A surface built from helix ends, strand edges and loops poses a mixed chemical problem: a binder has to cover nonpolar side chains without stranding the polar backbone groups between them. Here that surface belongs to a bacterial aminoglycoside-2''-adenylyltransferase, an antibiotic resistance enzyme, and the binder is a nanobody. All the structures are computer models, and the binding outcomes are predictions drawn from them, not measurements.

Target sequence: MRTDIDNWMPITVSRIYEVFSEIPISWCIAGGWALDLHLGNKSRQHSDIDVIIIRKDQLVAYQFLKRDWTLYKAKDGKLMIWEEGEFLNSTNDVWVSKNNNSPWAFQIMLIDSEESCWIYKREKSIKRAINEIFLRTPEGIPYLKPEVQLLYKAGSSQVREKDYNDFQTILPILSLEEKEWLKLSLKQQFPEGHAWVKYLN

Starting nanobody: QVQLVETGGGLVQPGGSLRLSCTASGFTFSTFLMTWYRQAPGKQRELVAVITNDGSSINYTDSVRGRFTISRDNTKNMVYLQMNSLKPEDTAVYYCNVRGGFSWGQGTQVTVSS

Computed backbone of the complex, before any changes:
Amino acid sequence: MRTDIDNWMPITVSRIYEVFSEIPISWCIAGGWALDLHLGNKSRQHSDIDVIIIRKDQLVAYQFLKRDWTLYKAKDGKLMIWEEGEFLNSTNDVWVSKNNNSPWAFQIMLIDSEESCWIYKREKSIKRAINEIFLRTPEGIPYLKPEVQLLYKAGSSQVREKDYNDFQTILPILSLEEKEWLKLSLKQQFPEGHAWVKYLN
Amino acid sequence: QVQLVETGGGLVQPGGSLRLSCTASGFTFSTFLMTWYRQAPGKQRELVAVITNDGSSINYTDSVRGRFTISRDNTKNMVYLQMNSLKPEDTAVYYCNVRGGFSWGQGTQVTVSS
């Protein structure tokens, strides 16, 4: 069990691409890095780096990564070894380090799916085909579409100041279609209203 | 490999005009949105203009709206920035970029001075 939650030395986007390029399942960069990849510019310092894996594919990801990496399931501020063969039903976050004594290198976010559709866990009526939620850089690095990444940031129980800043930074390059999708999604999750909706016109 | 080459910068008096060009290669240009950024000495690189892959949506930072026009030619893999009514505060190195690209070109210097 590890409790060193601040012990980050994240690997680069390029290194993530090297690690995951041959994995036989869908994956993409997520989080603040997904937004910066969409911008084509580093907008701020990032303390971590996130990779999305579909929950049903988790054991393939485990077998692929275990040779070079140590995987920890995150629960209640504690990081416990992910055991071989253990299927994570309720855990959404897996932290990865080189070994038991190494800083955290990257984080895996497990997302839910049904019949090739991504399902948004906080409002399950929001779903899209998995092949429609990723984009690629010109170099081929897959990343989460900005409107989907912003939904995760906006829909959190704790919208942080950096999440608002990320939203304002990306907003000028969102397409009308992306803004409309995010606006409708936020209205579905928050029928009483959400502070970001006024910027999505 | 993504390559971006900016041209068309120069020295111009306030109120003058310049047209910047960006030649793009190493990716499928017509499927990506393109941007112009600028960087003044001692300042962070800032967004100037955005154009979608088909030109259907365009956005500008407030300080250039109404003076600058972004356009693109997908048959020539070119993006342009027409800069009118130039002001001393527009002085910067101008860069084009592609959505998701971290491969910056050398940029082109624009200097607005009396």
């Amino acid at each position: 069990m590890r409790t060193d939650i601040d012990n980050w030395m994240p690997i680069t986007v390029s290194r993530i691409y090297e690690v995951f390029s041959e994995i036989p399942i869908s994956w993409c960069i997520a989080g603040g890095w997904a937004l910066d990849l969409h911008l084509g510019n580093k907008s701020r310092q990032h303390s971590d780096i996130d990779v999305i894996i579909i929950r049903k594919d988790q054991l393939v990801a485990y077998q692929f990564l275990k040779r070079d990496w140590t995987l920890y399931k995150a629960k209640d501020g504690k990081l416990m070894i992910w055991e071989e063969g253990e299927f994570l039903n309720s855990t959404n976050d897996v932290w990865v380090s080189k070994n038991n004594n190494s800083p955290w290198a990257f984080q895996i976010m497990l997302i839910d799916s049904e019949e090739s559709c991504w399902i948004y866990k906080r409002e399950k009526s929001i779903k899209r085909a998995i092949n429609e939620i990723f984009l690629r850089t010109p170099e081929g690095i897959p990343y989460l579409k900005p409107e989907v990444q912003l939904l995760y940031k906006a829909g959190s129980s704790q919208v942080r100041e950096k999440d608002y800043n990320d939203f304002q930074t990306i907003l000028p390059i969102l397409s009308l279609e992306e803004k409309e999708w995010l606006k409708l999604s936020l209205k579905q999750q928050f029928p009483e209203g959400h502070a970001w909706v006024k910027y999505l016109n | 490999q993504v390559q971006l080459v900016e041209t068309g910068g120069g020295l111009v008096q306030p109120g003058g005009s310049l047209r910047l060009s960006c030649t793009a290669s190493g990716f499928t240009f017509s499927t990506f949105l393109m941007t112009w950024y600028r960087q003044a000495p001692g300042k962070q690189r800032e967004l100037v203009a955005v154009i979608t892959n088909d030109g259907s949506s365009i956005n500008y930072t407030d300080s250039v709206r109404g003076r600058f026009t972004i356009s693109r030619d997908n048959t020539k893999n070119m993006v342009y920035l027409q800069m009118n009514s130039l002001k001393p505060e527009d002085t910067a190195v101008y860069y084009c970029n592609v959505r998701g690209g971290f491969s910056w070109g050398q940029g082109t210097q624009v200097t607005v001075s009396s």

Residues are numbered sequentially along each chain, without an antibody numbering scheme. In the starting model, the nanobody's CDR3 lies along the target's Leu37 to Asn41, where a helix runs into a loop. CDR1 covers the target's Pro138, while CDR2 reaches its Pro172 and Ile173. Each variant is compared with the reference, the best design up to that point, and substitutions carry forward only when the reference changes.

N59W/G100Y is a poorer predicted binder than the start. The binder's Asn59, in CDR2, hydrogen-bonds to the backbone of target Pro172, and its Gly100, in CDR3, pairs backbone to backbone with target Leu37 and His38. Large rings could disturb either arrangement, but the variant cannot be placed reliably enough to tell.

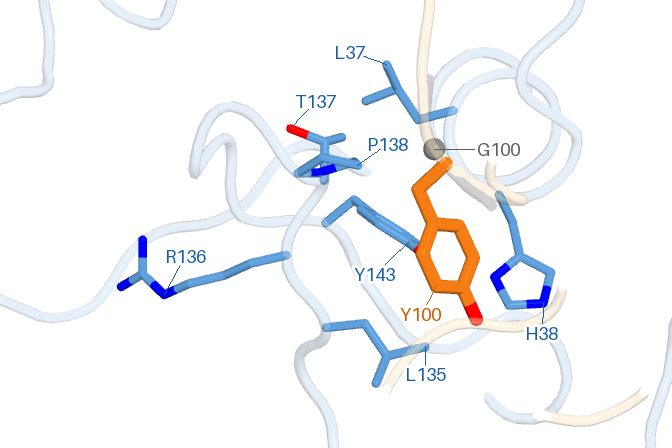
G100Y overlaid on the reference pose near target Leu37, His38 and Tyr143, with the old residue gray, the new one orange and the target blue. Each close-up shows one of several predicted models, with close polar atoms joined by dashes; the text goes by what most predictions agree on, which may be fewer bonds.

R99Q/F102L, both in CDR3, is expected to be a stronger binder and becomes the reference. Gln99 rests against target His38 as arginine did, without the positive charge. Phe102 spread across the target's Trp33, Asp36, Leu37 and Gly40 to Lys42, whereas the smaller leucine keeps only Leu37. The contacts do not explain the gain, and neither substitution can be credited alone.

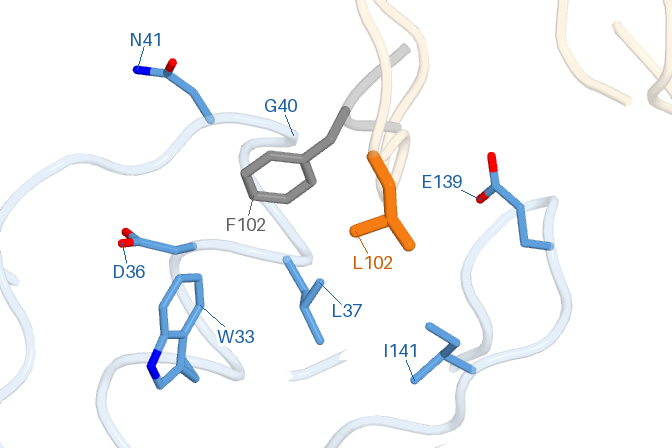
F102L beside target Trp33, Leu37 and Asn41.

F32Y/Q99T/G100L is a much poorer predicted binder, with no trustworthy placement. It adds a hydroxyl to the CDR1 ring over target Pro138, shortens the side chain against target His38, and puts a branched group on the residue bonded to target Leu37. Crowding in CDR3 is one plausible cause.

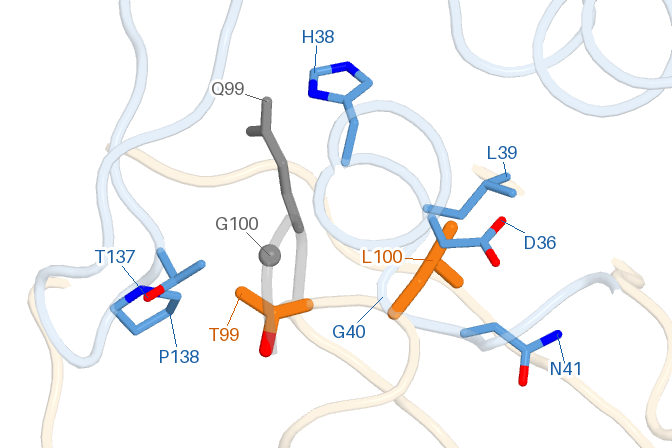
G100L and Q99T overlaid on the reference pose near target His38, Gly40 and Pro138.

T52W/L102M is expected to be a much stronger binder and takes over as the reference. The binder's Thr52, in CDR2, had no consistent partner; tryptophan reaches across target Ile173, Leu174 and Ser175, a largely nonpolar stretch well suited to a broad indole. The flexible Met102 trades target Leu37 for Gly40, Asn41 and Lys42, while the binder's Asn59 loses its packing against target Pro172. The newly covered surface probably helps, though the two substitutions are not tested apart.

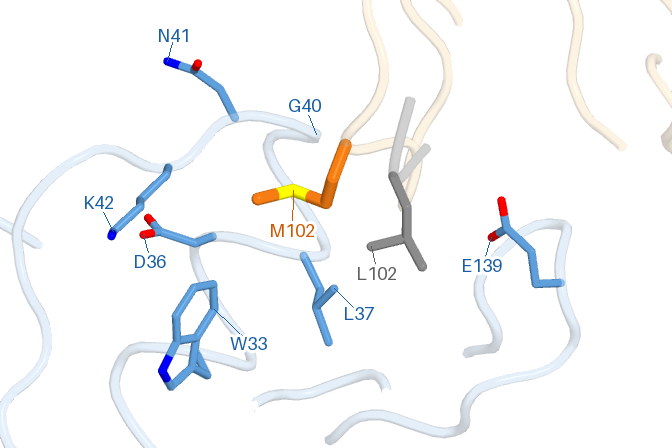
L102M beside target Leu37, Gly40, Asn41 and Lys42.

F27W/G100A is a far poorer predicted binder, and its orientation is uncertain. The binder's Phe27, in CDR1, lies against target Pro138, where a larger ring may not fit. Alanine adds just a methyl at position 100, but even that could obstruct the close backbone approach to target Leu37.

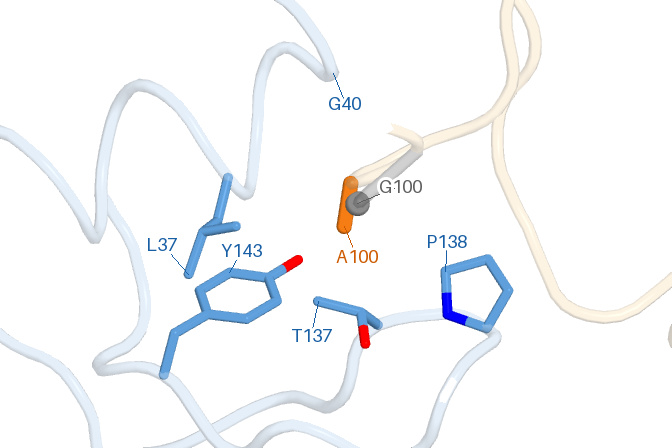
G100A near target Leu37, Thr137 and Tyr143.

With V50I/G100R, the nanobody is expected to be a much weaker binder. Its Val50, in CDR2, touches target Ile173, and isoleucine preserves that hydrophobic character. Arginine is the more drastic change, bringing length and charge to the backbone pairing with target Leu37, but no dependable complex emerges to apportion the loss.

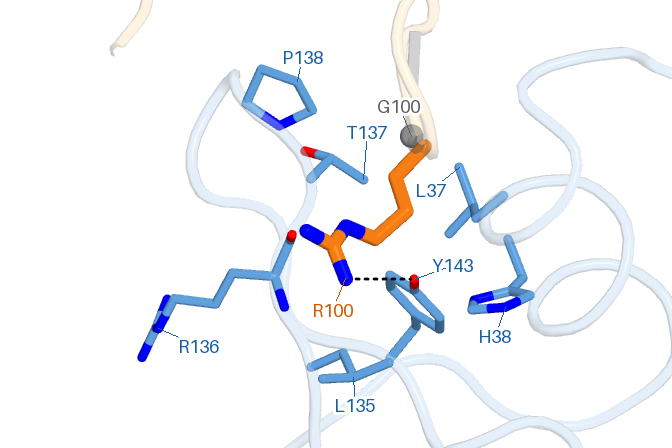
G100R near target Leu37, His38 and Arg136.

F32P/L33F/G101S is a much poorer predicted binder. In CDR1, proline gives up the contacts Phe32 made with target Thr137 and Pro138, while Phe33 settles against target His38 and Ile173, which leucine only grazed. Ser101 and the binder's Phe29 now meet target Pro138, but its Val98 loses that contact, and its Gln99 leaves target His38 for a hydrogen bond to the Arg136 backbone. The new contacts apparently do not repay those lost.

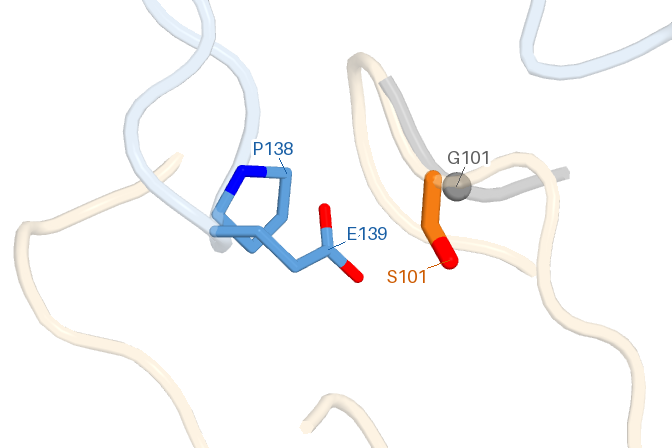
G101S beside target Pro138 and Glu139.

N97Y/V98M is expected to be a far weaker binder and finds no well-defined position on the target. In CDR3, Asn97 hydrogen-bonds to the backbone of target Gly40 and Val98 sits against target Pro138. Both replacements are larger, which suggests limited room.

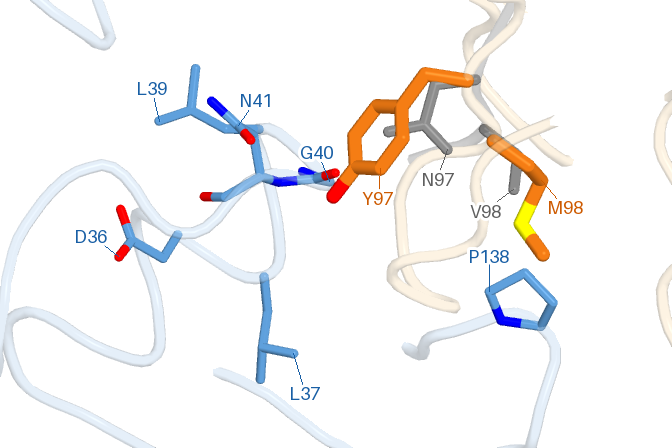
N97Y and V98M overlaid on the reference pose near target Gly40, Asn41 and Pro138.

F32V/L33T/Q99Y also comes out a much poorer predicted binder, with an unresolved binding mode. Valine offers less surface to target Thr137 and Pro138, and threonine makes a marginal contact with target His38 and Ile173 more polar. Tyrosine replaces the binder's Gln99, which in this reference both touches target His38 and hydrogen-bonds to Tyr143, a geometry a rigid ring may not reproduce.

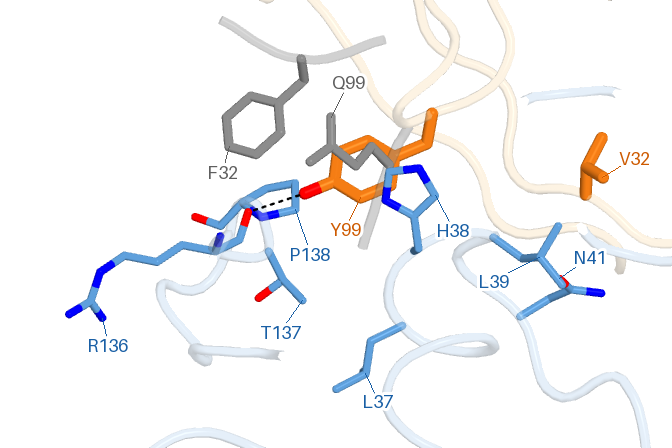
Q99Y and F32V near target His38, Thr137 and Pro138.

For V50A/G100N, the expectation is a much weaker binder. Alanine trims the hydrophobic group facing target Ile173, and asparagine adds an amide beside the backbone bond to target Leu37. The model is too uncertain to show either effect directly.

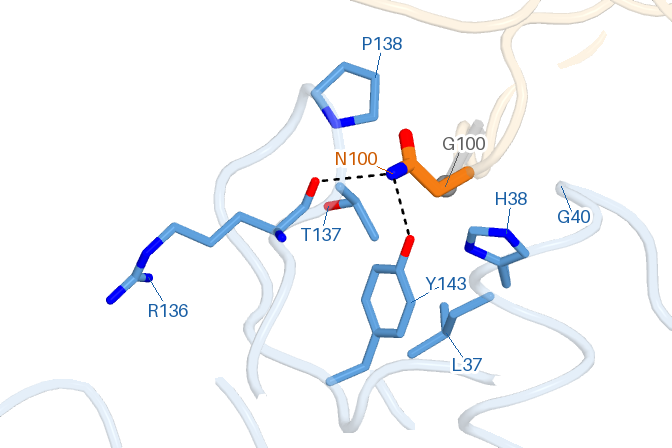
G100N near target Leu37, His38 and Thr137.

F32L/G100E is a far poorer predicted binder, again without a credible pose. Leucine stays hydrophobic but lacks the flat face that phenylalanine presents to target Pro138. Glutamate next to target Leu37 fares like arginine, hinting that the sign of the charge is not the issue.

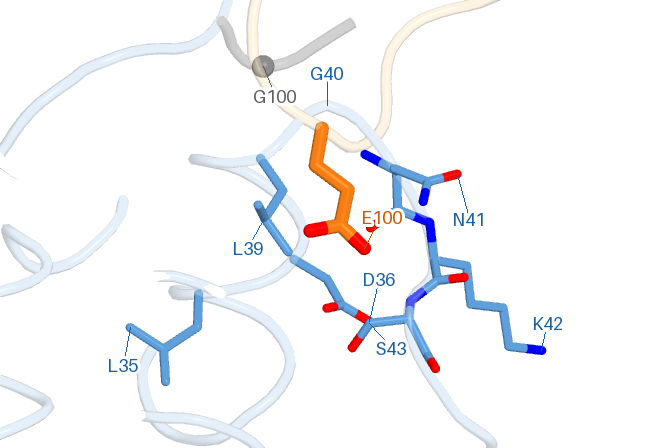
G100E overlaid on the reference pose near target Asp36, Leu39 and Gly40.

N97Q/G101P is expected to be a much weaker binder, and the model cannot settle where it sits. Glutamine lengthens the amide that reaches the backbone of target Gly40. The binder's Gly101 only brushes target Leu37, Gly40, Asn41 and Pro138, but proline there restricts the backbone and could bend CDR3 out of register.

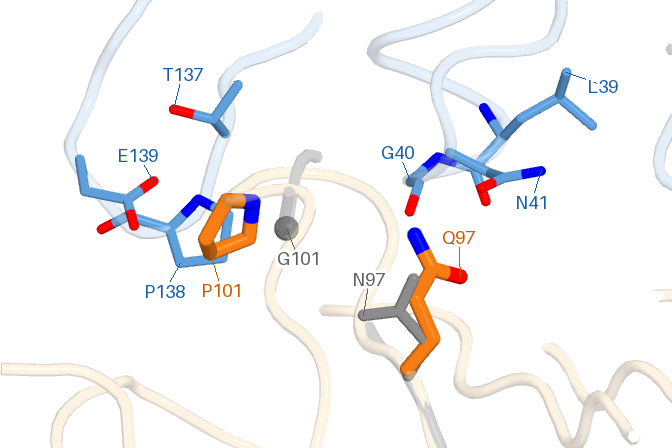
G101P and N97Q overlaid on the reference pose near target Gly40, Asn41 and Pro138.

V50I/N97M yields a much poorer predicted binder with no reliable interface. Isoleucine adds a carbon against target Ile173, and methionine replaces the hydrogen bond to target Gly40 with a longer nonpolar chain. Either could overfill its space.

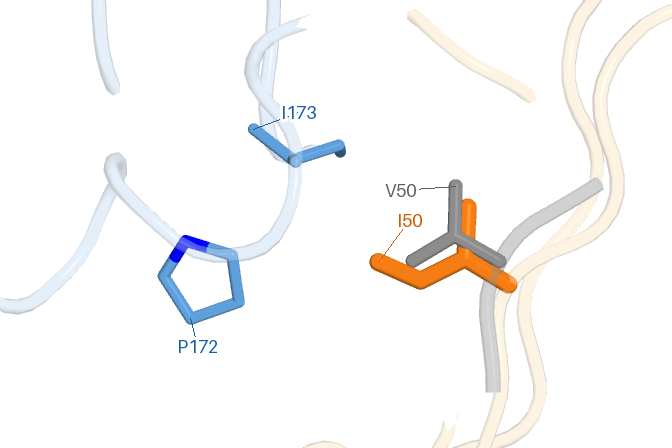
V50I near target Pro172 and Ile173.

F27G/F32Q is expected to be a far weaker binder. It removes both CDR1 rings that cover target Pro138, and the complex becomes ill defined. Aromatic faces stack well against proline, so that loss is a natural explanation.

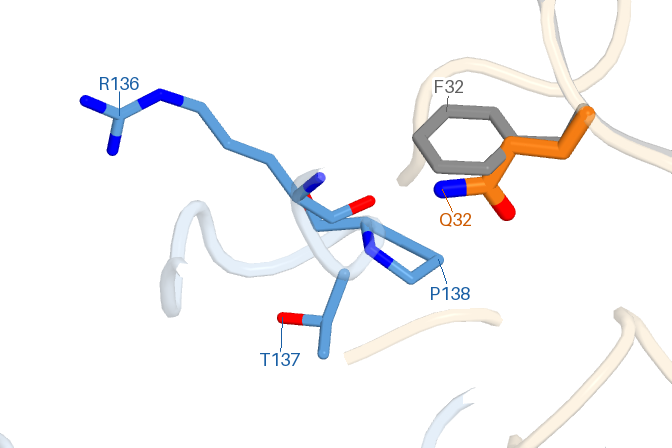
F32Q overlaid on the reference pose near target Arg136, Thr137 and Pro138.

F32M/V50T/V98S, too, is a much poorer predicted binder, of doubtful placement. Methionine takes away a ring at target Thr137 and Pro138, while threonine and serine bring hydroxyls to the valine contacts with target Ile173 and Pro138, respectively. Burying those hydroxyls without partners would probably be costly.

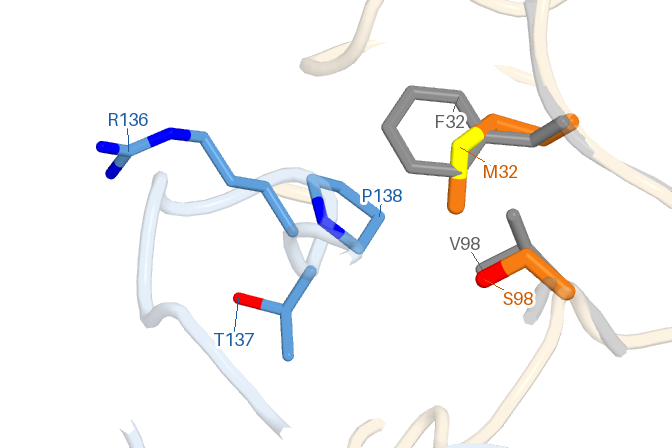
F32M and V98S overlaid on the reference pose near target Thr137 and Pro138.

V50L/G100D is expected to be a much weaker binder and gives no convincing complex. Leucine changes the branching against target Ile173, and aspartate puts a carboxylate close to the backbone pairing with target Leu37. Small, large, polar and charged replacements of the binder's Gly100 have all accompanied losses, suggesting a need for glycine, although none is tested alone.

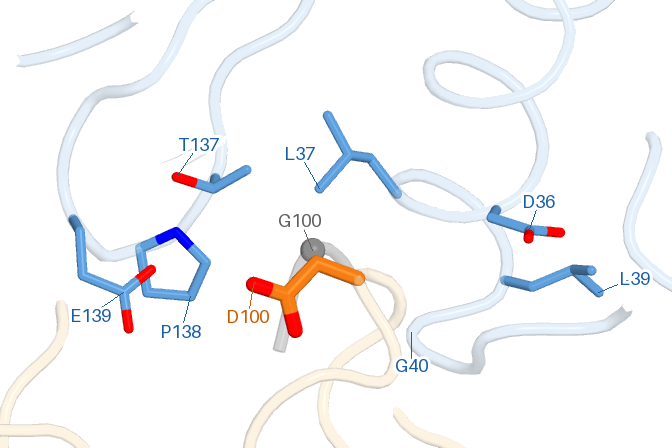
G100D overlaid on the reference pose near target Asp36, Leu37 and Gly40.

F32Q/G101L is a far poorer predicted binder. Gln32 keeps no steady hold on target Thr137 or Pro138, and Leu101, for all its bulk, merely skims target Gly40, Pro138 and Glu139. The binder's Gln99 gains a hydrogen bond to target His38, which seems small compensation for the missing ring.

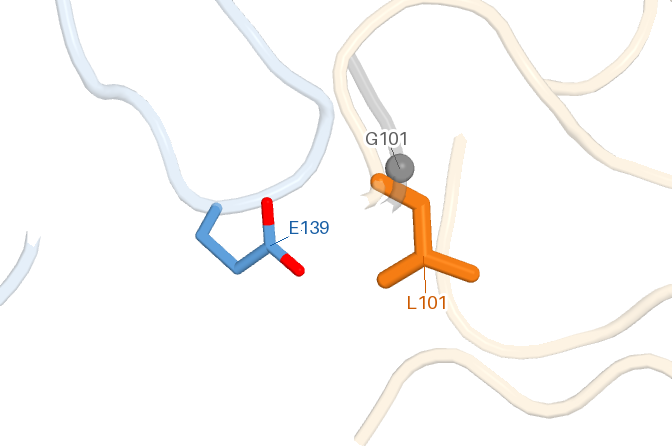
G101L beside target Glu139.

F32Y/N97V/G101A is a better predicted binder and becomes the reference. Tyr32 keeps the ring against target Thr137 and Pro138 and adds hydrogen bonds to the backbone of Arg136 and Thr137. Val97 exchanges the hydrogen bond to target Gly40 for a nonpolar contact, and Ala101 closes against the same residue. The binder's Arg45 gains a hydrogen bond to target Asn41, its Met102 moves from target Gly40 and Asn41 to the hydrophobic Val13 and Ile141, and its Leu47 loses target Pro172.

No single substitution can claim this gain. Still, the earlier loss with F32Y now looks attributable to the accompanying Q99T/G100L, and compact size may matter more than hydrogen bonding at position 97.

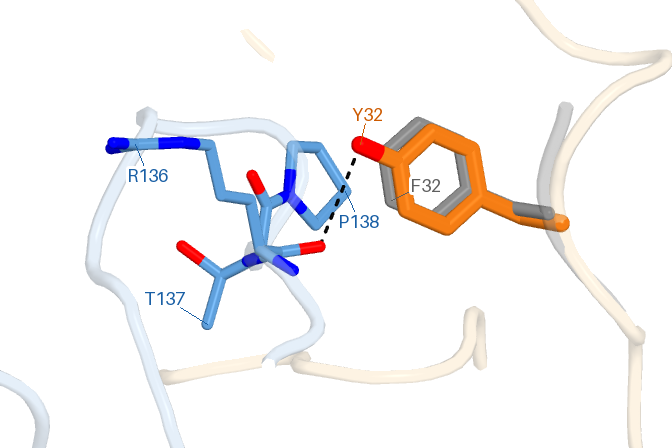
F32Y beside target Arg136, Thr137 and Pro138.

This variant is the best overall and a far better predicted binder than the start, with a confidently modeled interface. It carries F32Y/T52W/N97V/R99Q/G101A/F102M.

Final nanobody: QVQLVETGGGLVQPGGSLRLSCTASGFTFSTYLMTWYRQAPGKQRELVAVIWNDGSSINYTDSVRGRFTISRDNTKNMVYLQMNSLKPEDTAVYYCVVQGAMSWGQGTQVTVSS

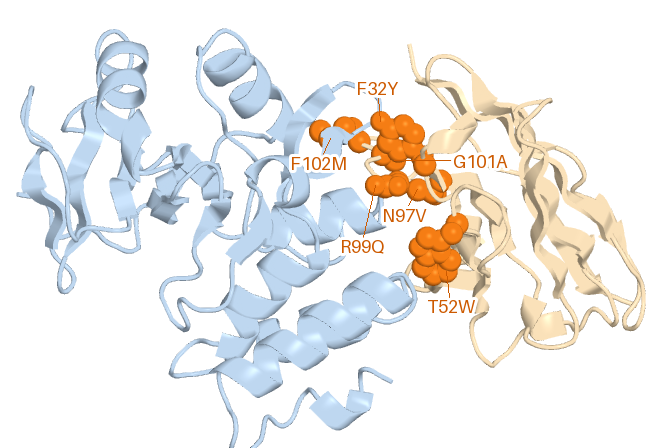
The final complex, with the target pale blue, the binder pale orange and the side chains that differ from the start as orange spheres.

The predictions favor a binder that covers the target's Pro138 with aromatic rings at positions 27 and 32 and valine at 98, with tyrosine at 32 also satisfying the neighboring target backbone. Along the target's Leu37 to Asn41, they favor a compact CDR3: glycine at 100 for the backbone pairing, valine at 97 and alanine at 101 against Gly40, and glutamine at 99 for His38 and Tyr143. Larger hydrophobic groups appear to suit the edges, with tryptophan at 52 over the target's Ile173 to Ser175, beside the binder's Val50, and methionine at 102 reaching the target's Val13 and Ile141.

The changes to avoid, as far as these combined substitutions can tell, are any side chain at 100, long or bulky ones at 97, proline or leucine at 101, loss of the ring at 32, and replacement of the valines at 50 and 98.